# Substitutions in a minibinder against a stress-response A/B barrel protein

The target is a stress-response A/B barrel domain-containing protein from leotiomyceta.

Target sequence: MSTKPIRRVTLFKIPTEEGQEQLLAKYRTLPQEALKDGAPYLLDIQAGKAFPDQRAQDFTLAVSTVFKNKEDMLFYDTECTGHAGIKKVAMAVHEGVMIVYFESIFD

Starting binder sequence: SLEEVKRPPLDPNLYDLLRALERERSPAGRAKLKRQIRNTIKDEIEYLHIRRAKSSDPRERREYREEIEELRELLREVSQ

This is the structural model for those sequences.
Amino acid sequence: MSTKPIRRVTLFKIPTEEGQEQLLAKYRTLPQEALKDGAPYLLDIQAGKAFPDQRAQDFTLAVSTVFKNKEDMLFYDTECTGHAGIKKVAMAVHEGVMIVYFESIFD
Amino acid sequence: SLEEVKRPPLDPNLYDLLRALERERSPAGRAKLKRQIRNTIKDEIEYLHIRRAKSSDPRERREYREEIEELRELLREVSQ
């Protein structure tokens, strides 16, 4: 069984500047609000606006999260109240999302 | 583009969690899975409402409504 972290890239198509800023505001507090049994469990979180580039295919906001394992990723998606607030804003402002998760060859 | 692909699939966690619930025997394990399933269903229903509100295509709007009703029934079953 693998002991490598699970790295996840989430890309959002958010056409308005206001929507991008609203969602990033939620991500700013995620490191403090993402708790499992009262303790931080995300190994890393990065988020930012995409620079303009036609290769970005209209994705405008990128997020990177790192989990200890798939169980913590499932908790993030199904139980984490810190993430629940992000999902509500994302649903309201995005017009597309892409999620890829993987074990890095460098871990 | 998104216009060239089929509609986004349901959250894949839902299928995995339902399958896990079928195999789980312990009351505590079943309660945890049911909570995870309910939260997943609630998220999907909220997303479908937003998608429906943005759609001007009557067929698409009807399909979203039907999907929401199916998920509401599943939510009731899991909540028992």

Every structure and binding outcome described here is a computational prediction, not a measurement.

## p.Asn13Gly/p.Lys42Arg/p.Lys54Arg

In the starting binder, loop residue Asn13 rests against target Leu74. In helix 2, Lys42 has no lasting contact and Lys54 grazes target Met91 and Ala92. With these substitutions, computed binding goes down sharply. Arg54 hydrogen-bonds to the Ala92 backbone, but Gly13 loses Leu74. Glycine may loosen the loop, although its effect is not isolated.

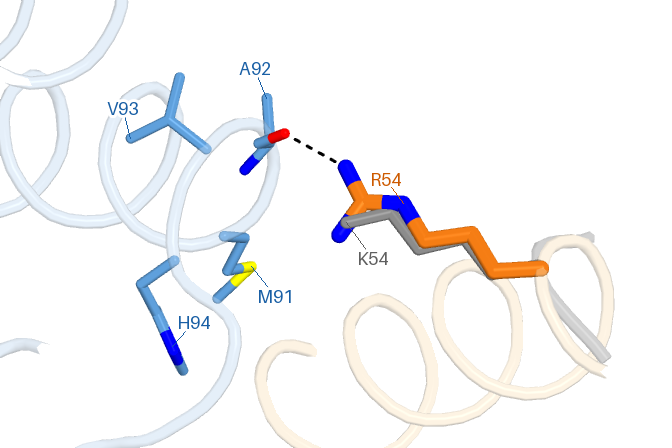
The p.Lys54Arg substitution, with the old side chain gray, the new one orange, and target Met91, Ala92, Val93 and His94 blue. The close-ups each come from a single predicted structure, whose polar contacts are dashed; the text counts only contacts that most of the models share.

## p.Leu10Phe

Binder Leu10, in the same loop, has no stable partner on the target. The predicted effect of phenylalanine is positive, and this mutant becomes the running best. The pose shifts, and the ring settles against target Phe12, Lys87, Ala90 and Val97. Binder Pro9 now reaches target His94 and Val97, and binder Asp11 pairs with Lys87, while Asn13 leaves Leu74. The larger, flat side chain probably anchors the loop on a mostly nonpolar patch.

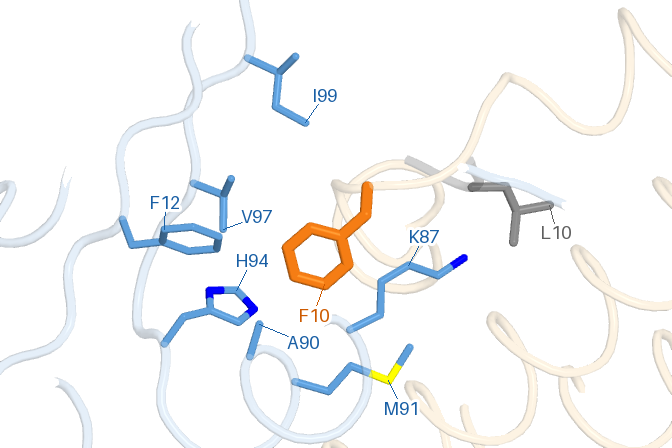
The p.Leu10Phe substitution near target Phe12, Lys87, Ala90 and Val97, with the old binder overlaid on the new pose.

## p.Pro12Val

Valine replaces binder Pro12, a loop residue lying against target Leu74 and Thr78. The mutant is inferior to the running best by the score. Val12 holds neither contact, and neighboring Pro9 and Phe10 also lose packing. In this version of the loop, proline's rigidity may help position its neighbors.

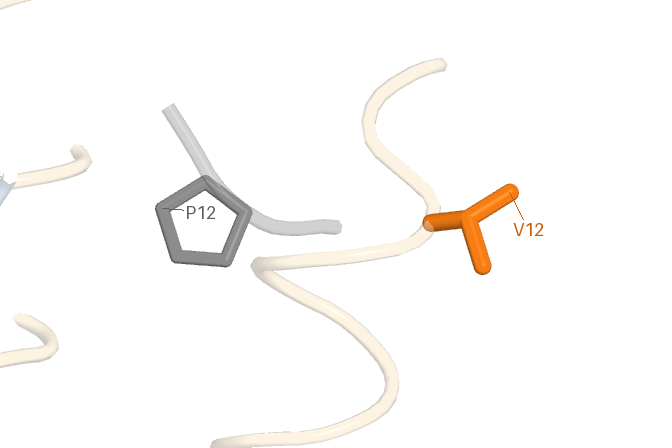
The p.Pro12Val substitution, with the old binder overlaid on the new pose and no target residue near enough to draw.

## p.Asp11Tyr/p.Gln36Met/p.Ser56Arg

Binder Asp11 forms a salt bridge with target Lys87. Gln36, in binder helix 2, touches target Leu74, Thr78 and Glu79 and hydrogen-bonds to the last; loop residue Ser56 has no partner. Computed binding goes down. Tyr11 meets target Ile99, Met36 keeps the packing without the hydrogen bond, and Arg56 stays free. The lost polar interactions may contribute, as may reduced packing by binder Pro9 and Phe10.

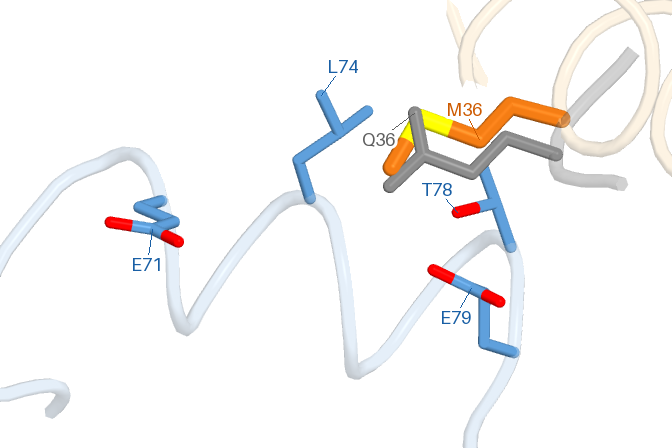
The p.Gln36Met substitution beside target Glu71, Leu74, Thr78 and Glu79.

## p.Asp11Trp/p.Gln36Ser/p.Tyr47Gln

Binder Asp11 and Gln36, the partners of target Lys87 and Glu79, change along with Tyr47, a helix 2 residue that touches target Met91 and hydrogen-bonds to His94. The predicted effect is strongly negative. Trp11 and Gln47 both contact Met91, and Ser36 hydrogen-bonds to target Thr78. Serine seems too short to cover glutamine's site, but all three positions lose their original polar partners.

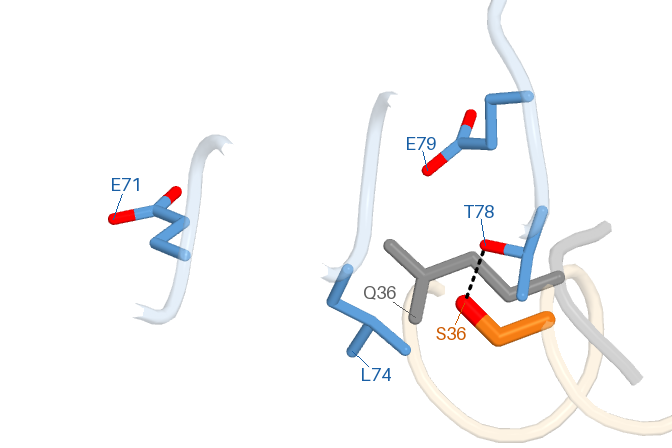
The p.Gln36Ser substitution beside target Glu71, Leu74, Thr78 and Glu79.

## p.Leu17Ile/p.Gln36Tyr/p.Thr40His

Leu17, in binder helix 1, leans on target Leu74. In helix 2, Gln36 spans target Leu74, Thr78 and Glu79, and Thr40 brushes Thr78. By the score, this mutant is far inferior. Ile17 retains Leu74, but Tyr36 keeps only Thr78 and His40 has no stable contact. A bulky ring may fit poorly at position 36.

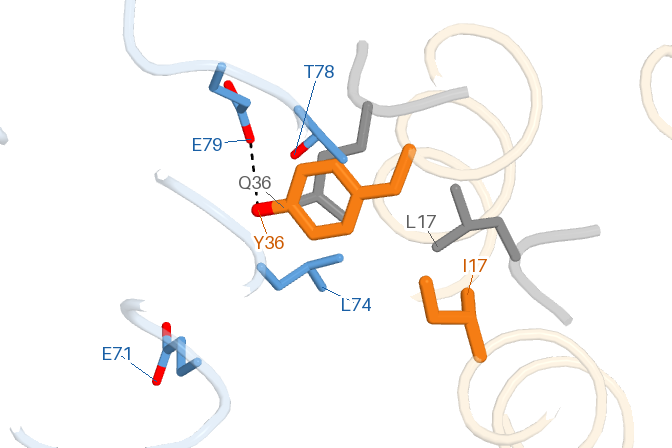
The p.Gln36Tyr/p.Leu17Ile substitutions near target Glu71, Leu74, Thr78 and Glu79.

## p.Lys6Leu/p.Asp11Tyr/p.Lys34Arg

Neither Lys6 in the binder loop nor Lys34 in helix 2 steadily engages the target, whereas Asp11 pairs with target Lys87. Replacing them has a negative predicted effect. None of the new residues finds a partner, and binder Pro9 and Tyr47 both lose target His94. Giving up the salt bridge without a replacement contact is a plausible cause.

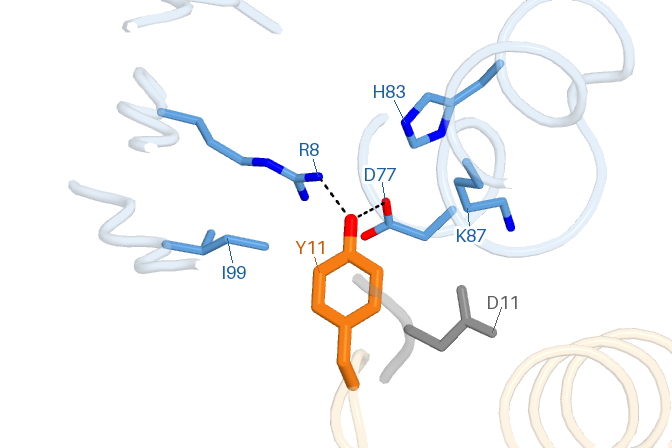
The p.Asp11Tyr substitution among target Arg8, Asp77, His83, Lys87 and Ile99.

## p.Pro9Trp/p.Asp11Tyr/p.Asp43Glu

Binder Pro9 touches target His94 and Val97. Binder Asp11 and Asp43 both pair with target Lys87, and Asp43, in helix 2, also touches Met91. Computed binding goes down. Trp9 keeps only Val97, Tyr11 is unengaged, and Glu43 preserves the salt bridge but loses Met91. The larger side chains apparently fit less well, though their individual effects cannot be separated.

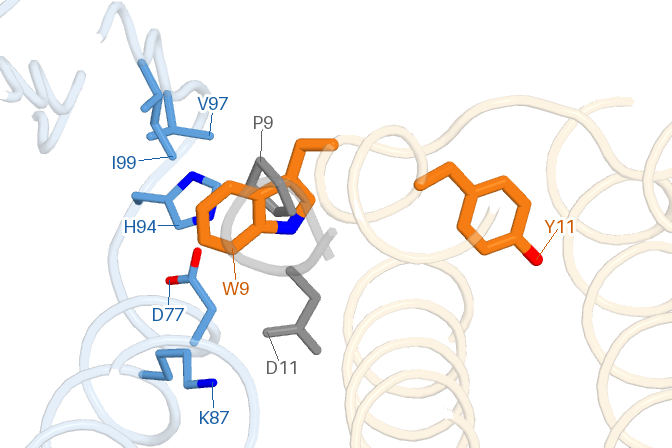
The p.Pro9Trp/p.Asp11Tyr substitutions near target Asp77, Lys87, His94, Val97 and Ile99.

## p.Phe10Pro

Proline replaces binder Phe10, whose ring contacts target Phe12, Lys87, Ala90 and Val97. The predicted effect is negative. Pro10 makes no lasting contact, and the binder also loses its Pro9 packing and Asp11 salt bridge. This suggests that the ring holds the surrounding loop against the target.

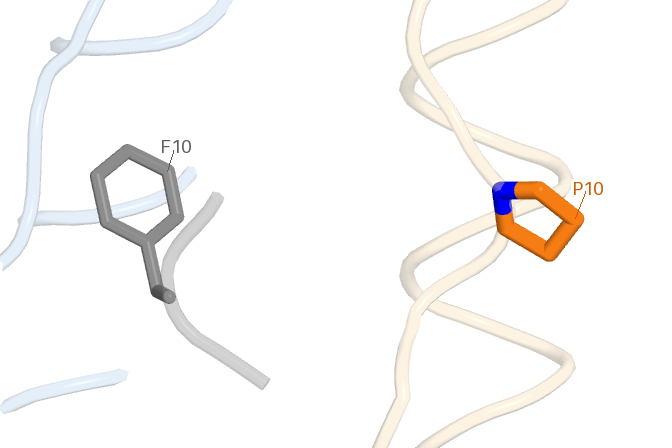
The p.Phe10Pro substitution, with the old binder overlaid on the new pose and no target residue near enough to draw.

## p.Gln36Tyr

Binder Gln36, with its packing and its hydrogen bond to target Glu79, now changes alone. Computed binding goes down steeply. The binder cannot be placed reliably, so its contacts cannot be interpreted. Tyrosine is evidently enough to cause a large predicted loss, perhaps because the site suits a slender, flexible amide.

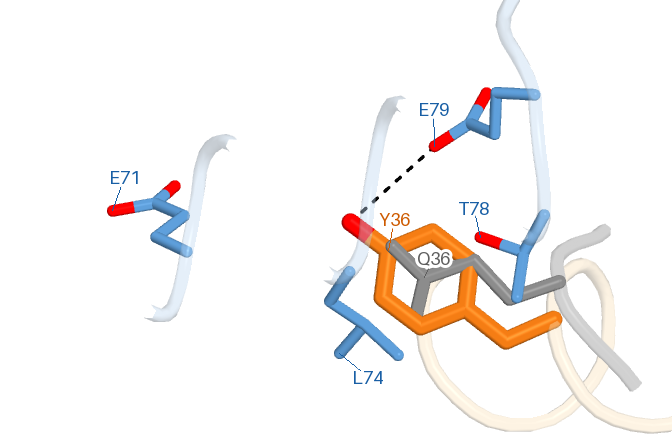
The p.Gln36Tyr substitution with target Glu71, Leu74, Thr78 and Glu79.

## p.Asp11Phe/p.Ala20Glu/p.Glu44Met

Binder Asp11, the partner of target Lys87, changes together with Ala20 in helix 1 and Glu44 in helix 2, neither of which holds a target contact. The mutant is superior by the score, and all three substitutions join p.Leu10Phe in the running best. Phe11 lies against target Met91, while Glu20 and Met44 remain unengaged and binder Pro9 and Tyr47 lose target His94. Nonpolar packing may repay the lost salt bridge. However, Trp11 also reaches Met91 in an unfavorable combination, and the other two substitutions could act indirectly.

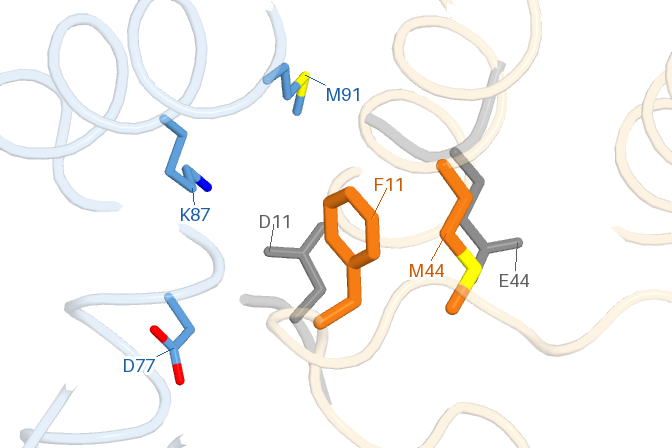
The p.Asp11Phe/p.Glu44Met substitutions near target Asp77, Lys87 and Met91.

## p.Phe10Trp/p.Leu17Ile/p.Lys32Arg

Binder Phe10 now contacts target Lys87, Met91 and Val97. Leu17 touches target Leu74, and Lys32 in binder helix 2 forms a salt bridge with target Glu71. The predicted effect of this mutant is strongly negative. Trp10 additionally reaches target Phe12, Ala90 and His94, and Ile17 keeps Leu74, but Arg32 only skims Glu71 and Glu79. Broader contact is thus no guarantee of improvement. The lost salt bridge, tryptophan's bulk or isoleucine's lower helix propensity could each be responsible.

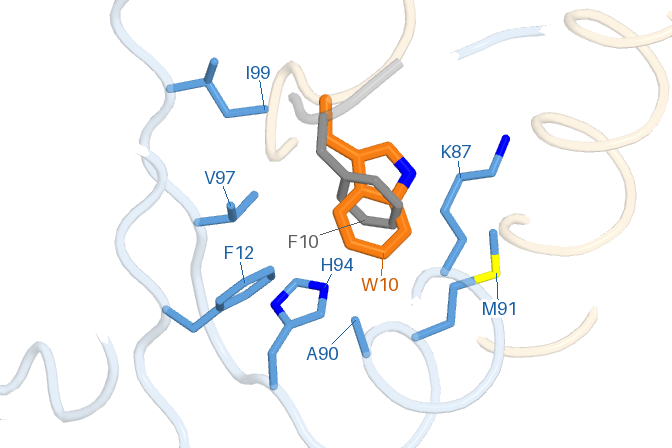
The p.Phe10Trp substitution among target Phe12, Lys87, Ala90, Met91, His94 and Val97.

## p.Phe10Leu/p.Leu17Phe/p.Arg35Glu

Binder Phe10 sits on the patch around target Val97, Leu17 meets target Leu74, and Arg35 in helix 2 pairs with target Glu79. When all three change, computed binding goes down. Phe17 adds target Thr78, but Leu10 merely grazes its patch and Glu35 puts a negative charge beside Glu79. Binder Lys32 switches from Glu71 to Glu79. Charge repulsion and weaker loop anchoring are both likely contributors.

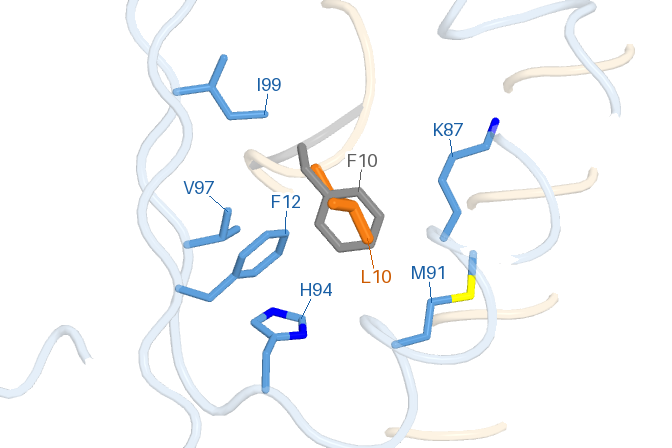
The p.Phe10Leu substitution among target Phe12, Lys87, Met91, His94, Val97 and Ile99.

## p.Tyr47His

Histidine replaces binder Tyr47, which rests on target Met91. The result is inferior by the score. His47 still touches Met91, so the contacts do not explain the difference. A smaller, more polar ring may cover methionine less effectively.

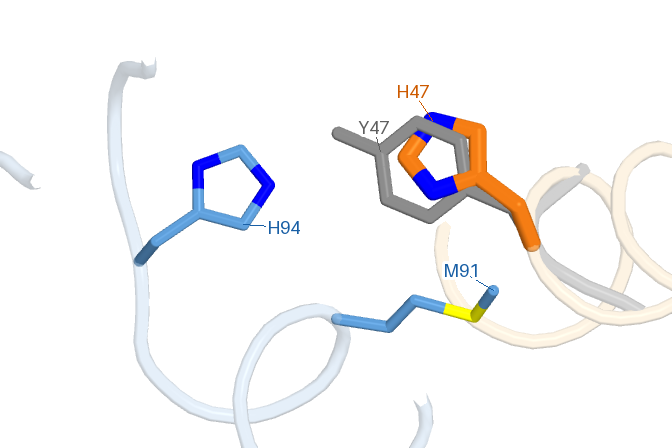
The p.Tyr47His substitution beside target Met91 and His94.

## p.Pro12Asn/p.Leu17Phe/p.Glu46Asp

Binder Pro12 contacts target Leu74 and Asp77, and Leu17 shares Leu74. Glu46, in binder helix 2, pairs with target Lys88 and touches Met91. Computed binding goes down markedly. Phe17 again adds target Thr78, but Asn12 disengages and Asp46 loses the salt bridge, scarcely reaching Met91. Aspartate is probably too short despite its matching charge, and the lost loop packing may add to the cost.

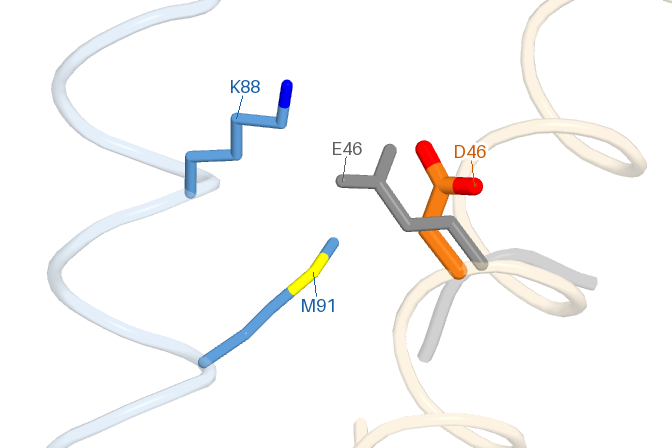
The p.Glu46Asp substitution beside target Lys88 and Met91.

## p.Glu4Ser/p.Pro8Asp/p.Pro12Val

In the binder loop, Glu4 and Pro8 have no lasting partners, while Pro12 touches target Leu74 and Asp77. The predicted effect is positive, and all three substitutions enter the running best. Val12 keeps both contacts, and Ser4 and Asp8 make none, so the contacts leave the gain unexplained. Since p.Pro12Val alone is unfavorable in the earlier background, its effect probably depends on the surrounding loop.

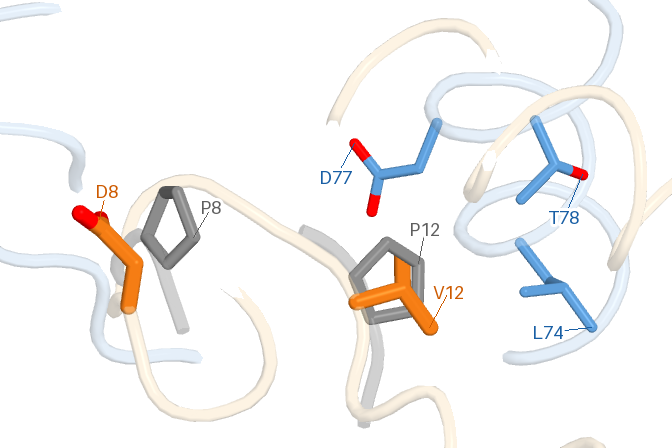
The p.Pro12Val/p.Pro8Asp substitutions with target Leu74, Asp77 and Thr78.

## p.Val12Tyr

Tyrosine replaces binder Val12, which lies against target Leu74 and Asp77. This mutant is far inferior by the score. Tyr12 loses both contacts, although binder Pro9 gains target Ile99. The ring may be too large for the space that valine or proline can occupy.

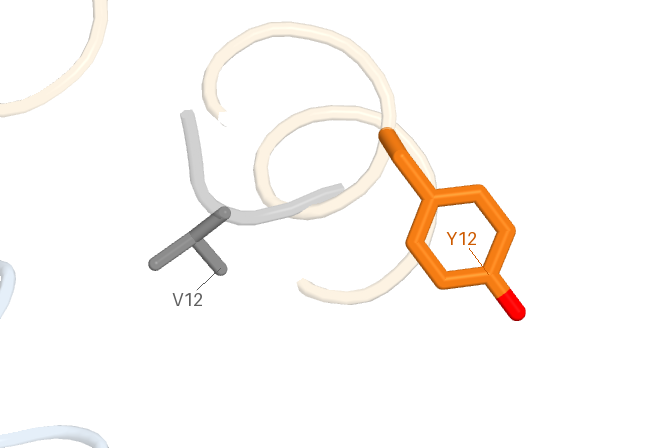
The p.Val12Tyr substitution, with the old binder overlaid on the new pose and no target residue near enough to draw.

## The combined design: p.Glu4Ser/p.Pro8Asp/p.Leu10Phe/p.Asp11Phe/p.Pro12Val/p.Ala20Glu/p.Glu44Met

The overall best design carries these seven substitutions. It is far superior to the start by the score, and its interface is predicted with confidence.

Final binder sequence: SLESVKRDPFFVNLYDLLRELERERSPAGRAKLKRQIRNTIKDMIEYLHIRRAKSSDPRERREYREEIEELRELLREVSQ

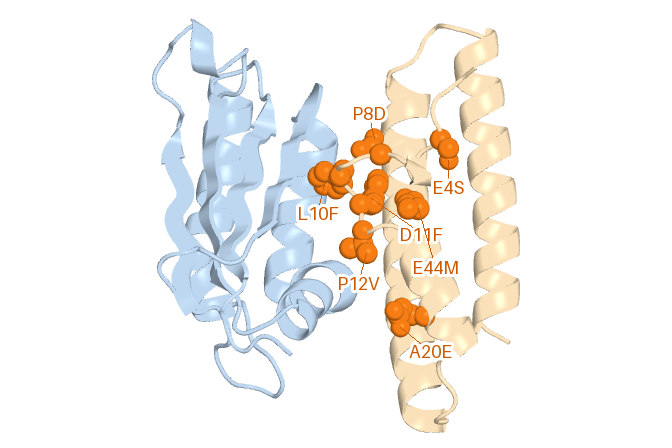
The final complex, with the target pale blue, the binder pale orange and the substituted side chains as orange spheres.

Against this target, the predictions favor a nonpolar loop segment beside a helix bearing complementary charges. Binder Phe10, the only gain traced to a single substitution, covers target Lys87, Ala90, Met91, His94 and Val97, with binder Pro9 also on Val97. Binder Phe11, Tyr47 and Ile50 gather around target Met91. A compact nonpolar residue at binder position 12 joins Leu17 on target Leu74.

Along helix 2, the favored design pairs binder Lys32 and Arg35 with target Glu71 and Glu79, and binder Asp43 and Glu46 with target Lys87 and Lys88. Binder Gln36 supplies both packing and a hydrogen bond to Glu79, while Asn39 and Lys54 bond to the target backbone at Thr78 and Ala92.

Single substitutions argue against proline at binder position 10, tyrosine at 12 or 36, and histidine at 47. With less certainty, because they come in combinations, the predictions also disfavor reversing the charge at 35, shortening Glu46, and replacing Gln36 with methionine or serine.